Researcher: The target is the bacterial mercuric resistance operon regulatory protein: MEALTIGKLARQGRVHVETIRYYERRGLLPRPARTPSGYRAFASDSVRRIRFIKRAQELGFSLKEIKDLLSLRATSGARCADVLRRAQAKIKDIEEKIRTLQAMRKGLDRLAEQCSGKGPASTCPILEALDLEAKD

The starting design is a 63-residue minibinder: DEKEELEEIAFKIHWAIERLQDIYDEFKENNGDSEEIDEVAEEIHFLTSIFDSAMRRLDRMEQ

The two are predicted to dock like this:
């Protein structure tokens, strides 16, 4: 089993070295052992762990949620249903964000329908709607 | 709580820094438009200073 230096881990995980140090400080990566020569030696599965953290963050999982997912992987009694519950909660969060974005889109569509695209900006219905204090 | 909120903010800022570093690396490797490269570098520097400040504050909370 090959031990990884921080430089090799960064290259294989496609992250910068400072990212690895940050993950260690926040408990996302275990603290590495030192070799007899003094180098920090990361376990070989650290590349998988970095990729897991990156993918989870891309999907919108928070730091707390990612720590929770990592702890489930380490727990011998954890079941797939436990992981499924976390995924379902995240899907619900994402659905709420989509609904918010859709409402914003509809609002802009209505304003755009009021505008012919002609005339000066001073009479633009979109700008006038944004200027109205009473609207909110 | 305040510590958890700061941790989540730092986590998001760090992700943004990584994305900008990827863009910076691509510009340096492929194009070389010096003005765009400088603008991305300035944003990285700015966000890094904010990130460092958040981490120093977290360190104080964890003592």
């Amino acid at each position: 089993m090959e031990a990884l230096t921080i430089g090799k881990l960064a290259r294989q995980g496609r992250v910068h070295v400072e990212t690895i140090r940050y993950y260690e400080r926040r408990g996302l990566l275990p603290r590495p052992a030192r070799t007899p020569s003094g180098y920090r030696a990361f376990a070989s599965d650290s590349v998988r762990r970095i990729r897991f953290i990156k993918r989870a963050q891309e999907l919108g999982f928070s730091l707390k949620e990612i720590k929770d997912l990592l702890s489930l992987r380490a727990t011998s009694g954890a079941r797939c249903a436990d992981v499924l519950r976390r995924a379902q909660a995240k899907i619900k969060d994402i659905e709420e964000k989509i609904r918010t974005l859709q409402a914003m889109r509809k609002g802009l569509d209505r304003l755009a329908e009021q505008c012919s695209g002609k005339g000066p900006a001073s009479t633009c219905p979109i700008l006038e709607a944004l200027d109205l204090e009473a609207k909110d | 709580d305040e510590k958890e909120e700061l941790e989540e903010i730092a986590f998001k800022i760090h992700w943004a820094i990584e994305r900008l570093q990827d863009i910076y690396d691509e510009f340096k490797e492929n194009n070389g438009d010096s003005e765009e490269i400088d603008e991305v570098a300035e944003e990285i520097h700015f966000l890094t200073s904010i990130f460092d400040s958040a981490m120093r504050r977290l360190d104080r909370m964890e003592q």

How does it sit?

Modeller: All the structures and binding effects here are computed, not measured. Binder helix 1 makes most of the contacts. Its F11 nestles among target Y22, Q57, S62, L63 and I66, while its E8 hydrogen-bonds to the target backbone at L63 and K64. Further along, it meets target T19 and H16. Helix 2 rests against target Y22 and offers acidic side chains to target R25 and R26.

Researcher: Binder W15 lies against target Q57. What does W15F do?

Modeller: Predicted affinity is about the same, so the starting design remains the current lead. Phenylalanine touches target Q57 and E58, suggesting that a smaller ring suffices.

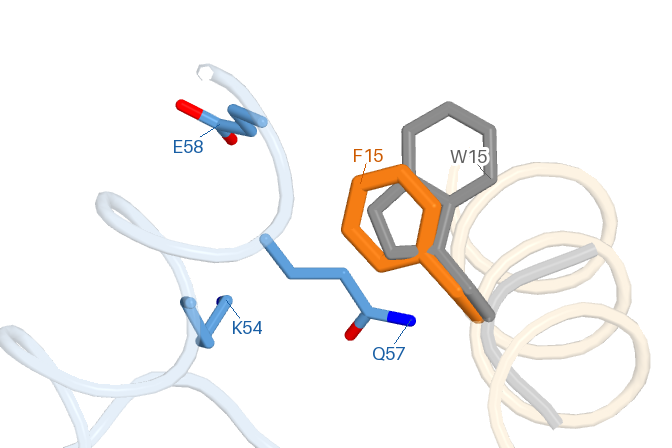
W15F beside target K54, Q57 and E58, with the old side chain gray, the new one orange and target residues blue. Here and below, any dashes link polar atoms that lie close in one sampled model; the description keeps to bonds found in a majority of the models.

Researcher: And F11V, at the ring between target Y22, L63 and their neighbours?

Modeller: That variant is predicted to bind far worse. No reliable binding arrangement emerges, probably because short, branched valine cannot fill the space the ring occupies.

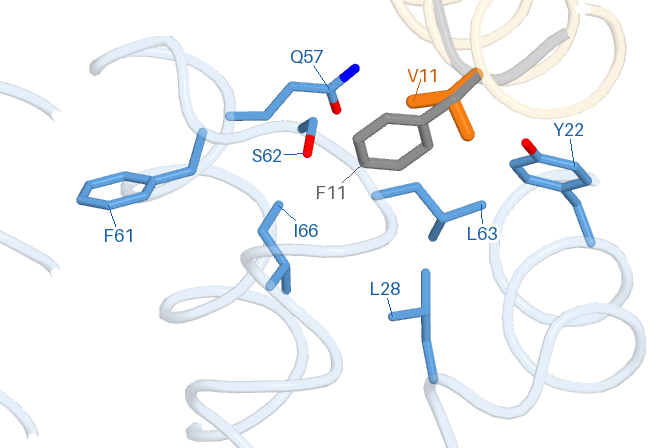
F11V laid onto the earlier pose, among target Y22, L28, Q57, F61, S62, L63 and I66.

Researcher: Binder E7 forms a salt bridge with target R26, binder E18 hydrogen-bonds to target T19, and binder M55 touches target Y22 and R26. What about E7Q+E18N+M55D?

Modeller: Predicted affinity is lower. Q7 only grazes target Y22 and L63, and N18 hardly reaches target T19. Binder D55 pairs with target R25 and R26, and binder D59 also picks up R26. These bridges apparently cannot replace the lost contacts, though no single change can be blamed.

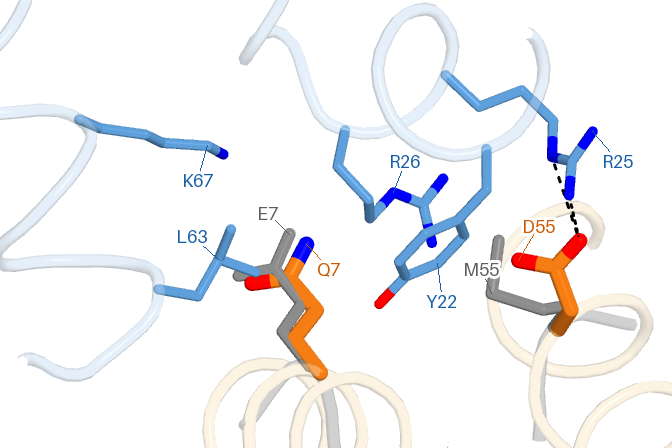
M55D and E7Q with target Y22, R25, R26, L63 and K67.

Researcher: F11Y+E18D+Q21V alters the enclosed ring and the binder's hydrogen-bond partners for target T19 and H16. How does it fare?

Modeller: It is predicted to bind much worse, and its placement is uncertain. Burying tyrosine's hydroxyl could be costly, and valine cannot make glutamine's hydrogen bond, but the effects cannot be separated.

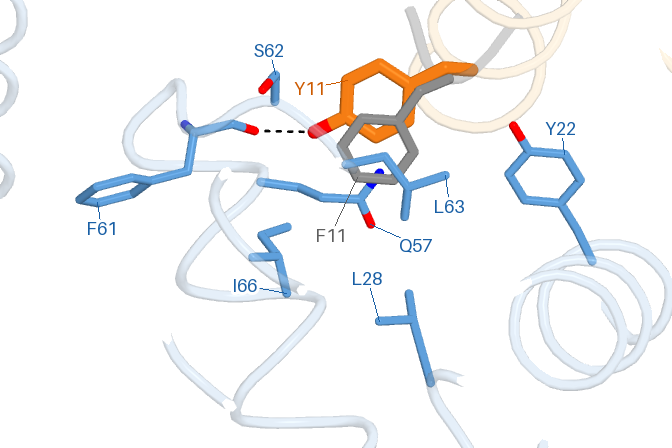
F11Y among target Y22, L28, Q57, F61, S62, L63 and I66.

Researcher: What about E4Q+K12M+F51Y? Binder E4 pairs with target K64, binder K12 has no steady partner, and binder F51 touches target Y22.

Modeller: Predicted affinity is far lower, with no dependable structure to inspect. The missing charge pair or the added hydroxyl might contribute.

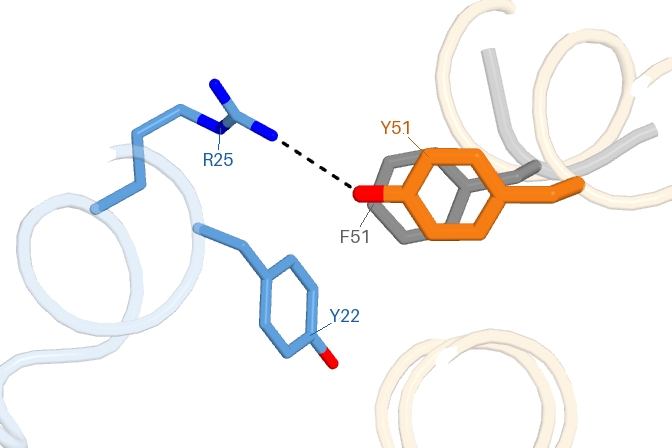
F51Y beside target Y22 and R25.

Researcher: Binder K3 makes no lasting target contact. Does K3M matter?

Modeller: Predicted binding is essentially unchanged. Methionine finds no partner either, and although binder E7 gains contacts with target L63 and K67, the change is not kept.

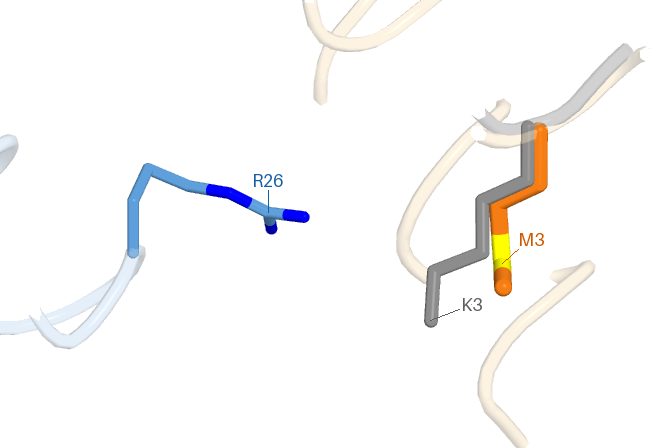
K3M with target R26.

Researcher: Consider E7K+H14K+D22V. On the binder, E7 pairs with target R26, H14 meets target T19 and Y22, and D22 brushes target H16.

Modeller: This variant is predicted to bind far worse and cannot be placed with confidence. Adding lysines and removing acids plausibly creates repulsion from this arginine-bearing surface.

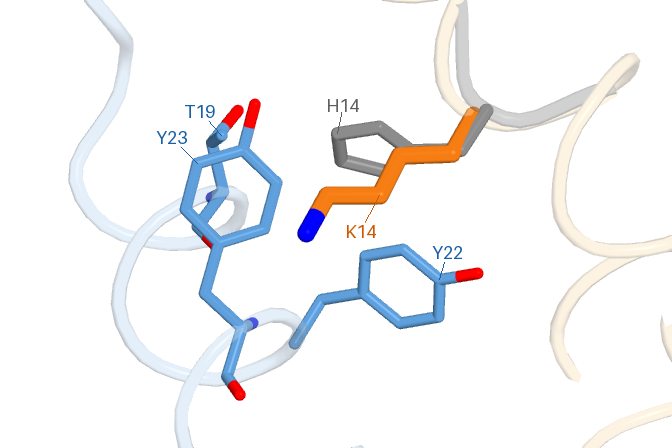
H14K laid onto the earlier pose, near target T19, Y22 and Y23.

Researcher: Binder L58 lightly touches target R26. What happens with L58A?

Modeller: Predicted affinity is lower. Alanine makes no steady contact, and binder E62 loses its salt bridge to target R26. Leucine may help position that pair.

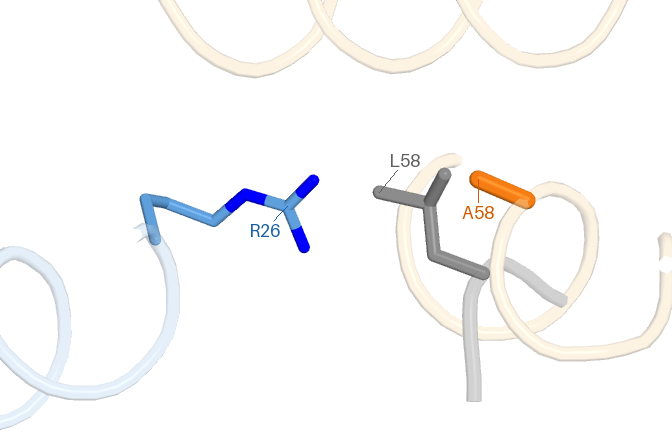
L58A beside target R26.

Researcher: And T48L, at a helix 2 position with no steady target contact?

Modeller: It is predicted to bind about as well as the current lead. Leucine does not engage the target either, so threonine stays.

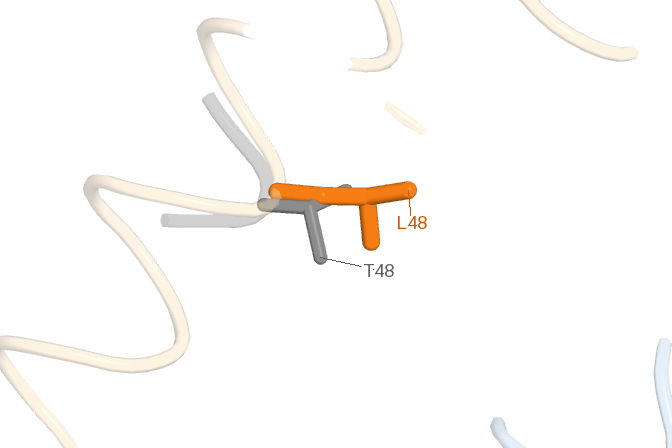
T48L, with no target residue close enough to draw.

Researcher: E4D shortens the acid paired with target K64. What follows?

Modeller: Predicted affinity holds level. Aspartate only skims target K64, while binder E7 gains contacts with target L63 and K67. The original bridge may be dispensable, or those gains may offset its loss.

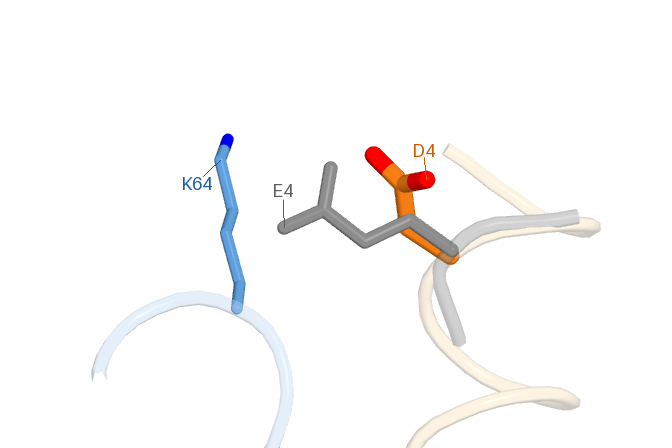
E4D beside target K64.

Researcher: What about H14L+E18D+Q21M? Binder H14 and E18 hydrogen-bond to target T19, and binder Q21 to target H16.

Modeller: The variant is predicted to bind better and becomes the current lead. L14 lies against target E18, T19 and Y22. D18 touches target V15 and hydrogen-bonds to target T19 and to both backbone and side chain of target H16, on which M21 rests. Binder E7 and A10 gain contacts with target Y22. Binder F11 gains target Y23, but loses target S62 and its backbone hydrogen bond to Y22.

Nonpolar packing around a short hydrogen-bonding side chain probably suits this patch, though the credit belongs to the combination. E18D also appeared alongside F11Y and Q21V, so a losing combination need not rule out each of its members.

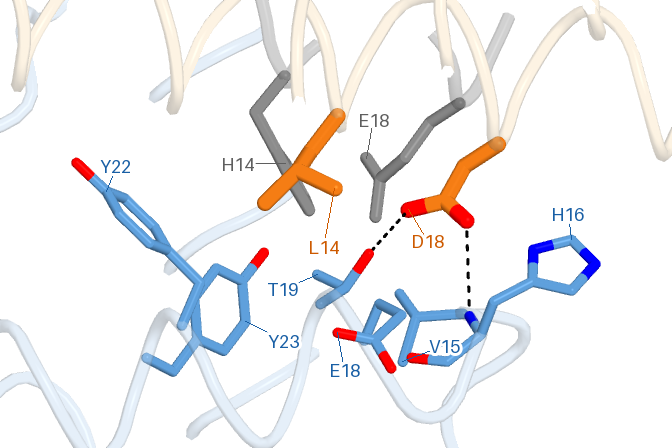
E18D and H14L with target V15, H16, E18, T19, Y22 and Y23.

Researcher: Binder E7 now pairs with target R26 and makes a backbone hydrogen bond to target Y22. What does E7D do?

Modeller: Predicted affinity is lower than the current lead's. Aspartate keeps both interactions and adds contacts with target Y22 and L63. However, binder A10 leaves target Y22, binder F11 leaves target Y23, and binder D18 loses its bond to the side chain of target H16. The shorter acid may shift the helix to reach its partner.

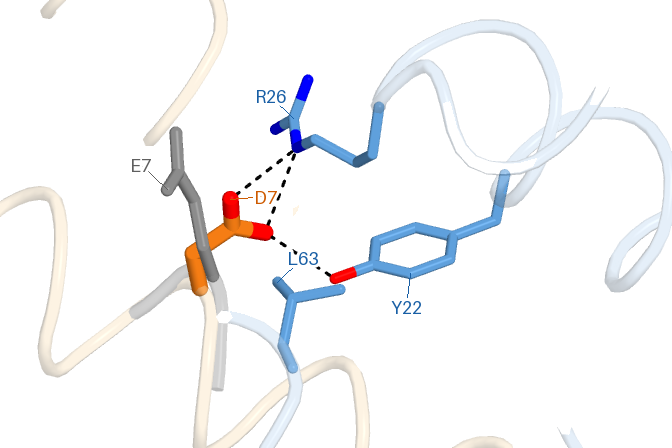
E7D with target Y22, R26 and L63.

Researcher: And D18R, where aspartate meets target V15, H16 and T19?

Modeller: It is predicted to bind much worse, with no trustworthy placement. Arginine is probably too bulky, and its side chain cannot accept hydrogen bonds as aspartate does.

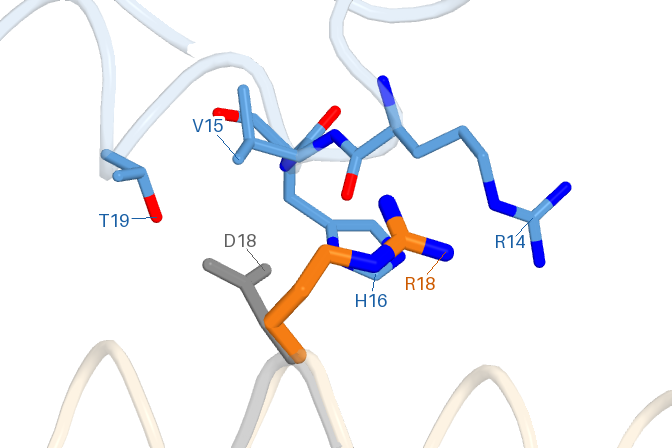
D18R laid onto the earlier pose, near target R14, V15, H16 and T19.

Researcher: Binder T48 still lacks a steady partner. What does T48L do in the current lead?

Modeller: Predicted affinity is higher, and the change is carried forward. Leucine now reaches target H16, binder M21 gains target V15, and binder F51 gains target E18, although binder D18 loses its bond to the H16 side chain. T48L was neutral in the starting design, so the helix 1 changes probably create a setting in which leucine can pack.

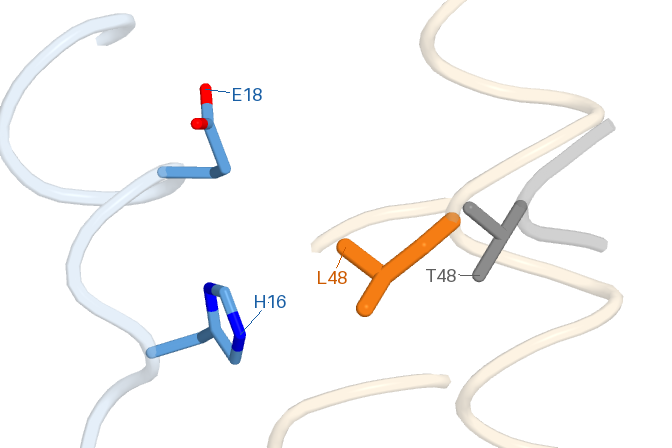
T48L beside target H16 and E18.

Researcher: What about E7Q alone, at the glutamate contacting target R26 and Y22?

Modeller: That variant is predicted to bind far worse, and its position on the target is unresolved. Glutamine is similar in size but neutral, which points to the importance of the charge.

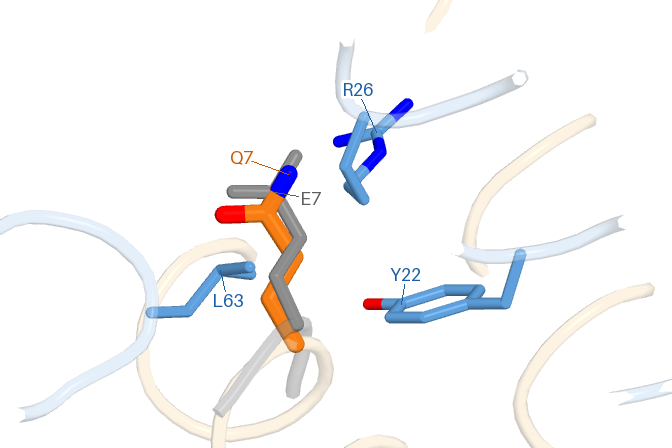
E7Q laid onto the earlier pose, with target Y22, R26 and L63.

Researcher: Binder D18 touches target V15 and hydrogen-bonds to target T19 and the H16 backbone. How does D18N compare?

Modeller: Predicted affinity is about equal, so aspartate stays. Asparagine preserves those contacts, and binder R19 is no longer near the like-charged target K54. Size and hydrogen bonding seem to matter more than negative charge here.

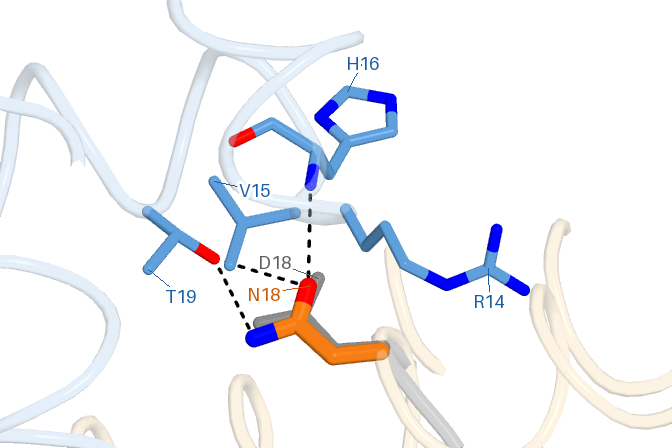
D18N with target R14, V15, H16 and T19.

Researcher: And E7Q+D22V+E26D? Binder E7 and D22 pair with target R26 and R14 respectively, while binder E26 has no regular contact.

Modeller: Predicted affinity is much lower, and no convincing complex emerges. E7Q alone has a large effect and could explain this, so the other changes cannot be judged.

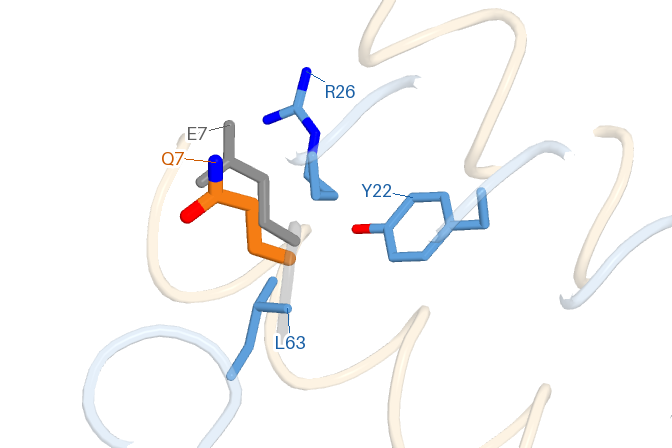
E7Q from this variant laid onto the earlier pose, beside target Y22, R26 and L63.

Researcher: Which design comes out best overall?

Modeller: H14L+E18D+Q21M+T48L, which is predicted to bind far better than the start and has a confidently modelled interface. Its sequence is: DEKEELEEIAFKILWAIDRLMDIYDEFKENNGDSEEIDEVAEEIHFLLSIFDSAMRRLDRMEQ

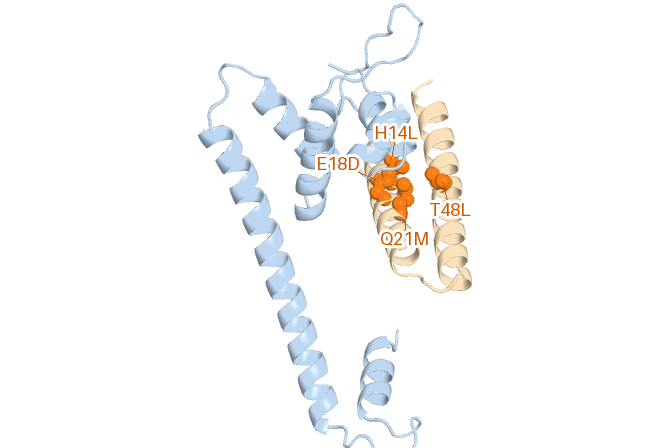
The whole final complex, with the target pale blue, the binder pale orange and side chains that differ from the start as orange spheres.

Researcher: What does this target want from a binder?

Modeller: The predictions favor phenylalanine at binder position 11, among target Y22, Y23, L63 and I66, and glutamate at 7, with the charge and reach for target R26. Position 18 suits a short hydrogen-bond acceptor, aspartate or asparagine, facing target T19 and the H16 backbone. Nonpolar L14 and M21 are favored as a group with D18, and L48 helps once that group is present.

The modelled interface also uses binder E8 against the target backbone, F51 and M55 against target Y22, and acids at 22, 59 and 62 against target arginines, though none is tested alone. Binder positions 3, 4 and 15 tolerate the single changes tried.

The predictions argue against shrinking binder F11 to valine, shortening or neutralizing E7, putting arginine at 18, or trimming L58 to alanine, however slight its direct contact looks.